# Reading a minibinder's interface with a TIR domain-containing protein

The target is a TIR domain-containing protein from Alteromonadales.

Target sequence: MESVFISYSTDASKKAKSVSNYLSKLGVNSFVFEKNLEREVGNHQAQIRNEISNSNSIILILSVRSKDSPWVSHELGIALGLNKQIYVFKTSHNMTLPNYIDTLNLRVLNKLDELDNYYKKIGK

Starting binder: SRLEMMQRGARNLKNVIRFLERDLAEARRRGDSKKRIRMLENFVQDNKELYEMALQRIEEYKRELQ

Folding the sequences together gives this model.
């Protein structure tokens, strides 16, 4: 069963839900972590790492707030360290990738139907 | 090759670590809250540990190729 971790900031909550719903139509489960639960004590970072570890890929939703988010940067580092496939989903066609992301040469998506290229089952 | 992909992933992770270290340095210079500075320190440490593990996996794979 294929699963995807969706990394996003609060200004992209609607797009994250749209991506999750689209993946569900393709038979792909997704994890959409609500970061409005602030827990300083315990397992917040461990929970994120565990969920990324259990996913086949990560989709980073690039938005104004995610470009400067240390949480998003941290999640990207986890995905890189665990050798996960990473895609960038731009919330706007005109949005420029931050330099540190651009240098990673990640696959960039602009529209929901581009997800078919990576998640739609072949032969079924 | 698999080795080249592993090496590229490690280099990319090192670049993310450098970005997080810049964020941490800027946060310290700005006098950000202790809570925010501790969060960034934890992120840097987490990524450094993942980087060391990635290097260990690369070395193990090299030995298996012999």
């Amino acid at each position: 069963m294929e699963s995807v971790f969706i990394s996003y900031s609060t200004d992209a909550s609607k797009k994250a839900k749209s991506v999750s719903n689209y993946l569900s139509k393709l038979g792909v489960n997704s994890f959409v972590f609500e970061k409005n639960l602030e827990r300083e004590v315990g397992n917040h970072q461990a929970q994120i790492r565990n969920e990324i570890s259990n996913s086949n890929s990560i989709i980073l939703i690039l938005s104004v707030r995610s470009k400067d988010s240390p949480w998003v940067s941290h999640e990207l580092g986890i995905a890189l360290g665990l050798n996960k496939q990473i895609y960038v989903f731009k919330t706007s066609h005109n949005m420029t990738l931050p330099n540190y992301i651009d240098t990673l040469n990640l696959r960039v998506l602009n529209k929901l139907d581009e997800l078919d290229n990576y998640y739609k089952k072949i032969g079924k | 090759s698999r080795l080249e992909m592993m090496q590229r992933g490690a280099r990319n992770l090192k670049n993310v670590i450098r970005f997080l270290e810049r964020d941490l340095a800027e946060a310290r210079r700005r006098g950000d809250s202790k809570k925010r500075i501790r969060m960034l320190e934890n992120f840097v440490q987490d990524n450094k540990e993942l980087y060391e593990m990635a290097l260990q996996r690369i070395e193990e794979y090299k030995r298996e190729l012999q």

All structures and outcomes here come from computation, with nothing measured at the bench.

## The face against the target's Pro70–Gly81 helix

Predicted affinity for the target falls after the binder swap Phe43Val. Phe43, on the binder's second helix, lies against target Gln45, Pro70, Trp71 and His74, whereas valine keeps only Pro70. The binder shifts, and its Val16, Asp46 and Asn47 lose contacts too, suggesting that the ring helps seat both helices. The starting design remains the incumbent.

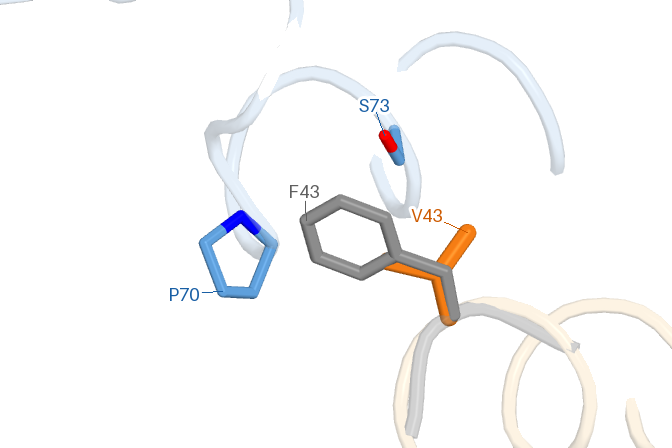
Phe43Val near target Pro70 and Ser73, with the old binder laid onto the new pose, the old side chain gray, the new one orange and target residues blue. Throughout, dashed lines are the polar contacts of just the one model drawn; the discussion ignores those that don't recur across predictions.

The variant combining Leu13Thr and Phe43Leu is predicted to bind far less tightly than the incumbent. Binder Leu13 normally covers target Gly77, where the lack of a side chain leaves room for a hydrophobic partner. Threonine is shorter and more polar, and the ring at 43 goes too. No reliable pose emerges, so the two effects cannot be separated here.

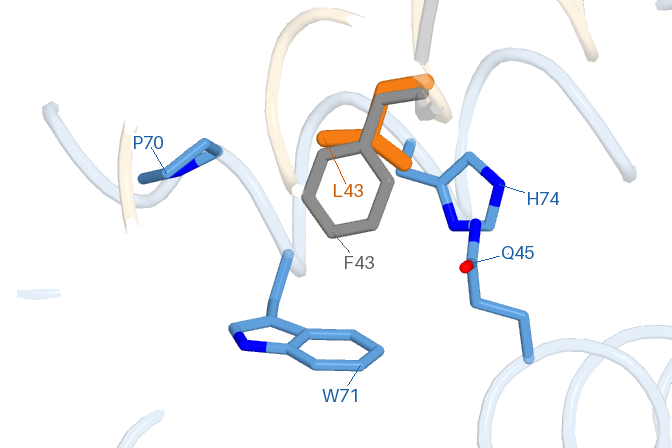
Phe43Leu, with the variant laid onto the earlier design's pose, beside target Gln45, Pro70, Trp71 and His74.

Consider Leu40Trp with Phe43Trp, a pair expected to worsen binding. Both original side chains rest on target Pro70, and the variant cannot be placed with confidence. Two indoles a helical turn apart may crowd that patch, though either alone could be responsible.

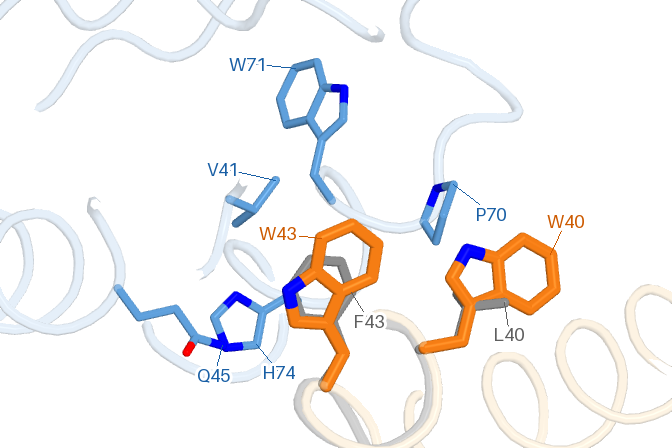
Phe43Trp and Leu40Trp with target Val41, Gln45, Pro70, Trp71 and His74.

If Phe43Leu is made alone, modelled binding is poorer. The pose is again uncertain, but leucine plausibly lacks the broad, flat face that phenylalanine offers target Trp71 and His74. The loss is smaller than when Leu13Thr comes along, which implies that threonine carries its own cost.

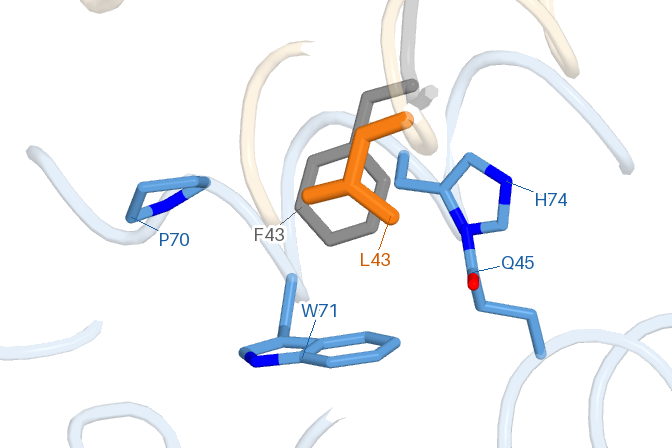
Phe43Leu among target Gln45, Pro70, Trp71 and His74.

Computed affinity is reduced after Leu13Ala and Arg36Asn. Alanine gives up the packing on target Gly77 and only grazes Leu80 and Gly81. Binder residue 36 loses its glancing contact with target Pro70, and binder Met39 comes off that proline as well. Uncovering the glycine is a plausible cause, but neither swap is isolated.

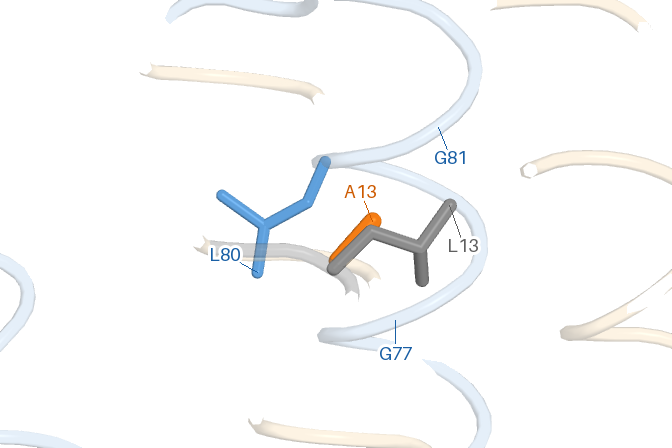
Leu13Ala opposite target Gly77, Leu80 and Gly81.

The variant with Asp46Glu and Asn47Arg is modelled as binding less tightly than the incumbent. Binder Asp46 normally hydrogen-bonds to target Gln45 and His74, while binder Asn47 sits against target Gly77. Both replacements are longer and may fit awkwardly between closely packed helices, although there is no dependable pose to confirm it.

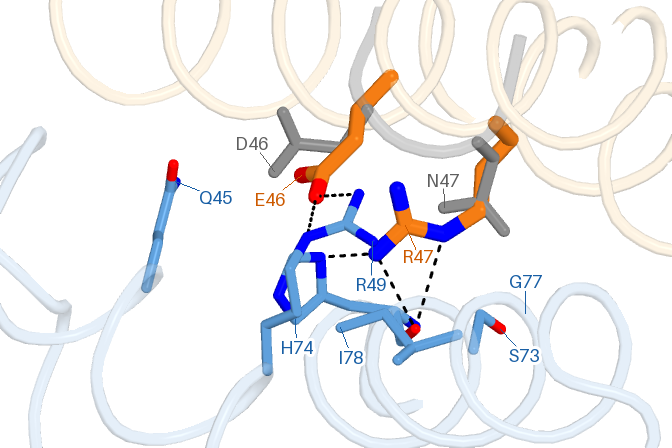
Asn47Arg and Asp46Glu with target Gln45, Arg49, Ser73, His74, Gly77 and Ile78.

Consider Met39Leu, which is predicted to leave binding about where it is. Methionine contacts target Pro70 and Trp71; leucine keeps Trp71 and trades the proline for target Leu37. One hydrophobic arrangement seems to serve as well as the other, and the incumbent keeps methionine.

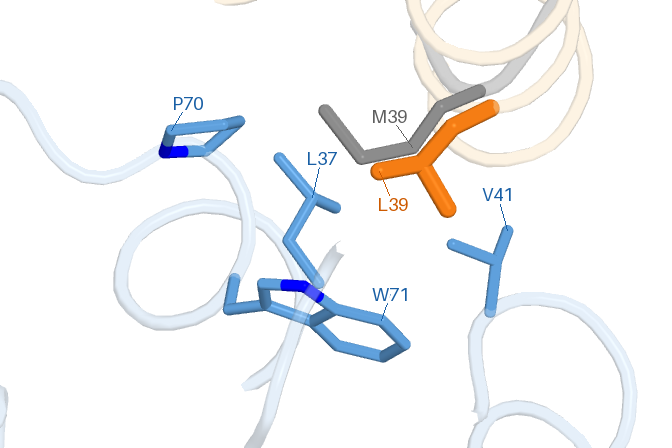
Met39Leu beside target Leu37, Val41, Pro70 and Trp71.

If Arg57Lys is made, binding is expected to be comparable. Arginine donates a hydrogen bond to the backbone of target Gly81, while lysine finds no lasting partner, so that bond appears to contribute little. The swap is not kept.

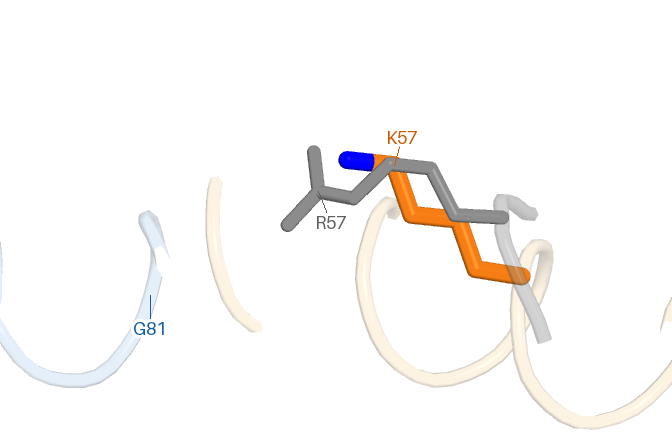
Arg57Lys near target Gly81.

Predicted affinity drops after Leu13Asp. The leucine that covers target Gly77 becomes a short, charged residue, and the complex has no trustworthy pose. Burying a carboxylate there would probably strip its water without supplying a compensating charge.

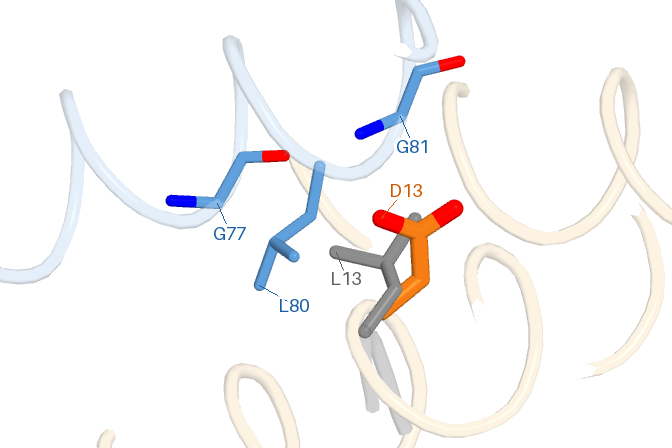
Leu13Asp, with the variant laid onto the earlier design's pose, near target Gly77, Leu80 and Gly81.

## The first helix beside target Thr103 and Leu104

The Asn15Lys variant is predicted to bind far more tightly than the incumbent. Asn15 has no stable partner, but lysine hydrogen-bonds to the backbone of target Thr103 and lies along target Leu104. Its shape seems well suited, with an aliphatic stem for the leucine and an amine at the tip for a carbonyl. Binder Asn12 also gains a hydrogen bond to the Leu104 backbone, while binder Asn47 eases off target Gly77. This variant becomes the incumbent.

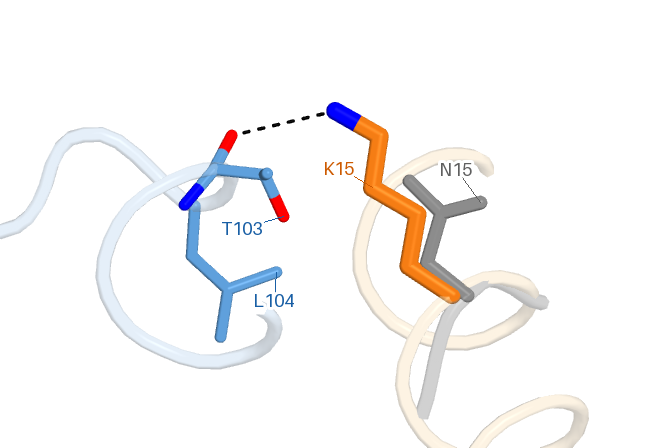
Asn15Lys with target Thr103 and Leu104.

## Along the second helix

Consider Phe43Met, which worsens computed binding relative to the Lys15 incumbent. Methionine still reaches target Pro70, Trp71 and His74 but misses Gln45. Binder Val16 also loses target Leu76, and binder Met39 loses target Trp71. As with valine and leucine, hydrophobicity alone seems an inadequate substitute for the rigid ring.

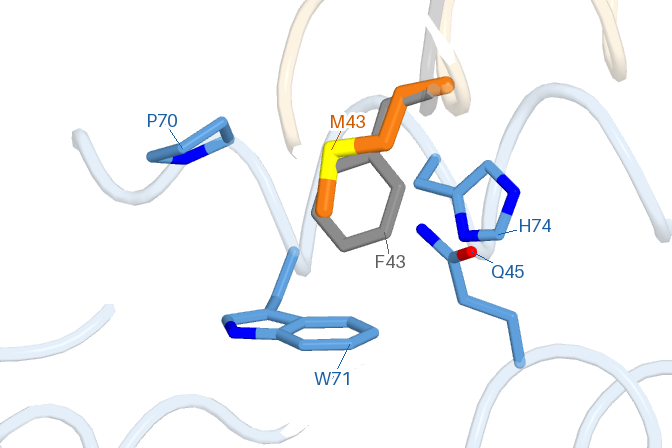
Phe43Met among target Gln45, Pro70, Trp71 and His74.

If Arg57Met is made, predicted binding is poorer. Methionine merely brushes target Gly81 and Asn83, without the backbone hydrogen bond, and binder Met39 slips off target Pro70. Since lysine gives up the same bond at no evident cost, its loss alone does not explain the result.

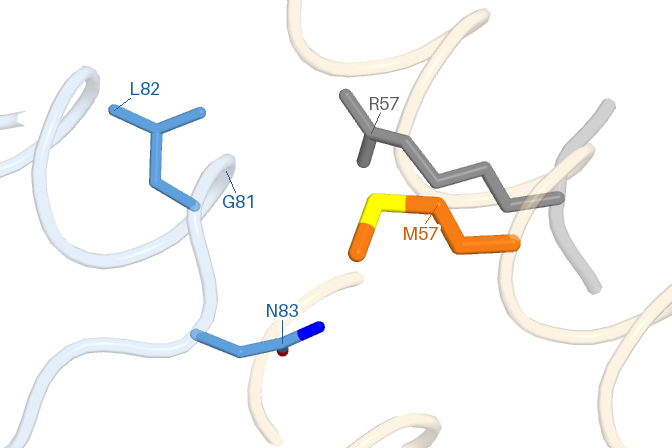
Arg57Met near target Gly81, Leu82 and Asn83.

Modelled affinity is sharply reduced after Leu13Ile with Asp46Tyr. In the incumbent, Leu13 covers target Gly77, while Asp46 forms a salt bridge with target Arg49 and both packs against and hydrogen-bonds to target His74. The variant has no convincing pose. Isoleucine's branch next to the backbone may fit poorly over the glycine, but this pair alone cannot apportion the loss.

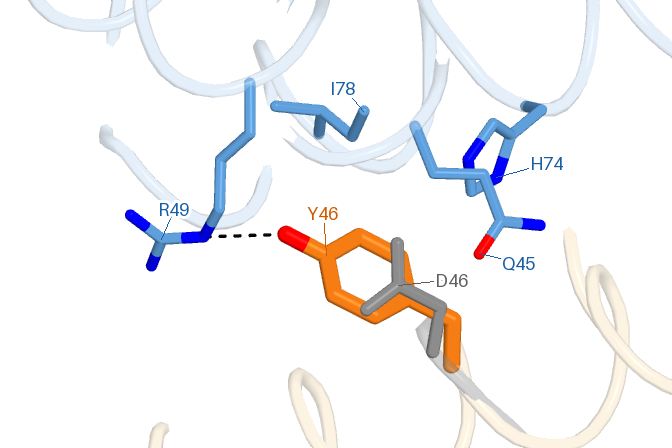
Asp46Tyr with target Gln45, Arg49, His74 and Ile78.

## Around target Gly77, Leu80 and Asn83

The Gly9Asn variant is expected to bind more tightly than the incumbent. Glycine scarcely reaches target Leu80 and Asn83, whereas asparagine rests on the former and hydrogen-bonds to the latter. Binder Met5 now meets target Asn83 too. The amide apparently fills unused space where the target offers both nonpolar surface and a polar partner. Asn9 joins Lys15 in the new incumbent.

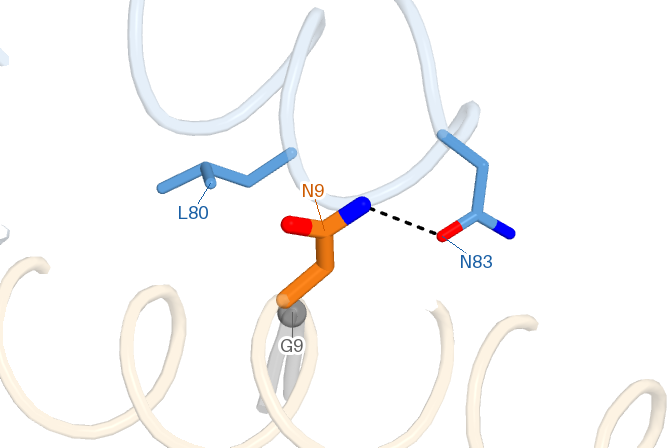
Gly9Asn with target Leu80 and Asn83.

Consider Asn47Arg on its own, which greatly worsens predicted binding. Asparagine only skims target Ser73, His74, Gly77 and Ile78; arginine presses on Gly77 and hydrogen-bonds to His74. Meanwhile binder Asp46 switches its hydrogen bond from target His74 to Gln45, and binder Leu40 loses target Pro70. The long side chain probably makes its contacts at its neighbours' expense.

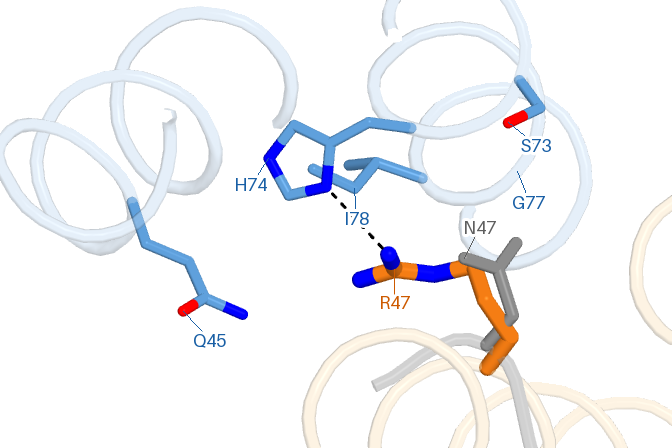
Asn47Arg among target Gln45, Ser73, His74, Gly77 and Ile78.

## Toward the ends of the binder's helices

If Arg28Lys is made, computed binding is comparable. Neither side chain engages the target steadily, and the charge is conserved. Binder Met39 picks up target Val41 without apparent benefit, and the incumbent stands.

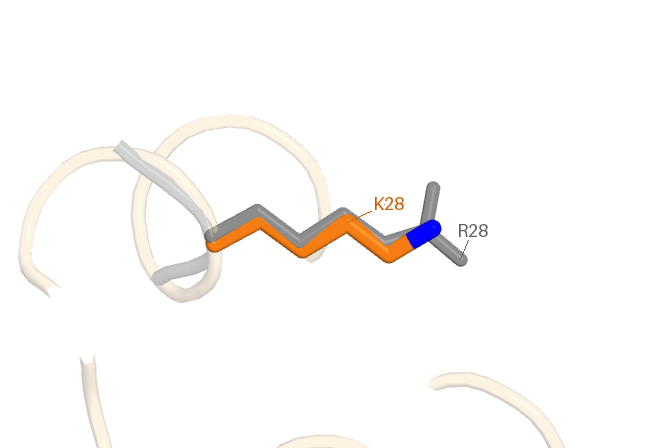
Arg28Lys, with no target residue close enough to be drawn.

Predicted affinity is essentially unchanged after Arg57Asn. The hydrogen bond to the backbone of target Gly81 disappears and nothing replaces it. This agrees with the lysine variant in suggesting that the bond is dispensable, and leaves methionine's penalty unexplained. Arg57 stays.

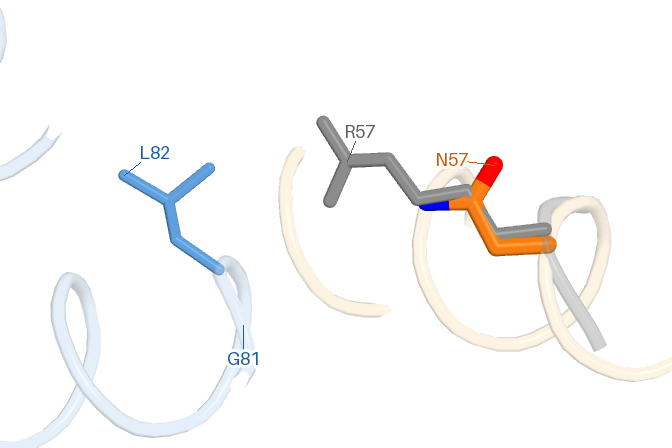
Arg57Asn near target Gly81 and Leu82.

## The flanks of the binder's Phe43

The variant pairing Phe19Asn with Asp46Tyr is predicted to bind more tightly than the incumbent. Asn19 keeps the phenylalanine's contact with target Tyr100 and adds a hydrogen bond to target Ser73. Where Asp46 offers a hydrogen bond to target His74, tyrosine spreads across target Gln45, His74 and Ile78 and hydrogen-bonds to Arg49. Nearby, binder Leu20 gains target Pro70 and binder Asn47 hydrogen-bonds to target His74, while binder Leu50 leaves target Arg49.

Either swap could supply the gain, and both pass into the new incumbent. Tyrosine evidently can fit at 46, which casts suspicion on Leu13Ile in the earlier pairing, although the backgrounds differ.

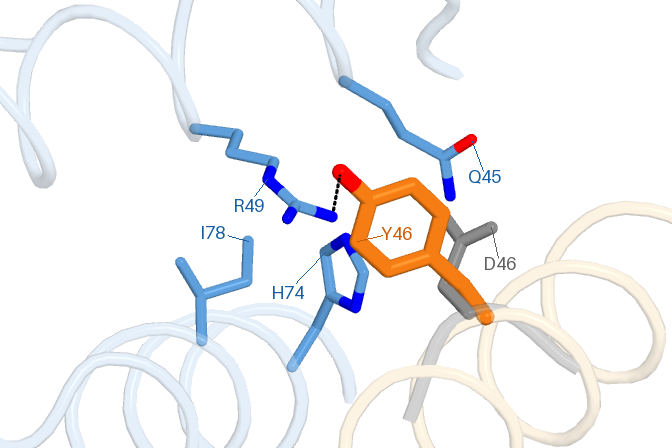
Asp46Tyr beside target Gln45, Arg49, His74 and Ile78.

Consider Arg36Tyr, which leaves modelled binding much the same. Arginine lies against target Glu40 and forms a salt bridge with it, whereas tyrosine rests on target Pro70. Binder Tyr46 also loses its hydrogen bond to target Arg49. The new packing may roughly offset the lost polar contacts, and the swap is not carried forward.

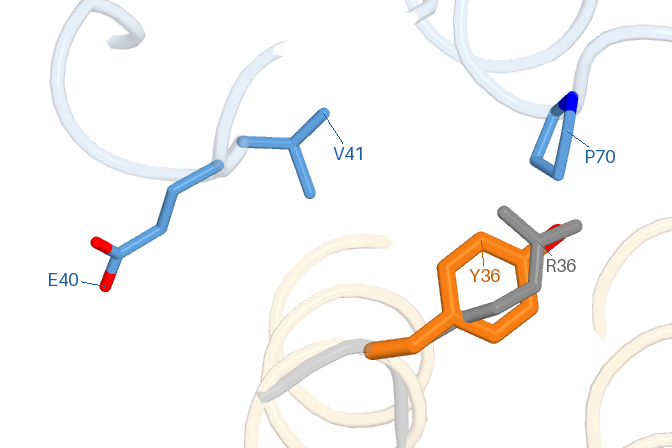
Arg36Tyr with target Glu40, Val41 and Pro70.

## The whole interface

The best design of the series carries Gly9Asn, Asn15Lys, Phe19Asn and Asp46Tyr. It is predicted to bind far better than the start, with a confidently modelled interface.

Final binder: SRLEMMQRNARNLKKVIRNLERDLAEARRRGDSKKRIRMLENFVQYNKELYEMALQRIEEYKRELQ

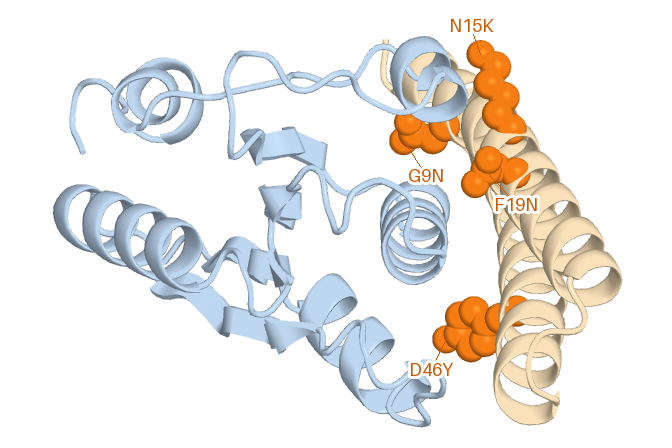
The whole final complex, with the target pale blue, the binder pale orange and the side chains that differ from the start as orange spheres.

The predictions favor a binder that keeps phenylalanine at 43, against target Gln45, Pro70, Trp71 and His74. They also favor leucine at 13 over target Gly77, though only its aspartate replacement is tested alone. Around these, they reward side chains that combine packing with a hydrogen bond: lysine at 15 for target Thr103 and Leu104, asparagine at 9 for target Leu80 and Asn83, and, as a pair, asparagine at 19 and tyrosine at 46.

Other binder positions look more forgiving, accepting lysine at 28, tyrosine at 36, leucine at 39, and lysine or asparagine at 57, though not methionine there. Above all, the predictions argue against giving up the ring at 43, placing an acidic residue at 13, or replacing the compact asparagine at 47 with a bulky arginine.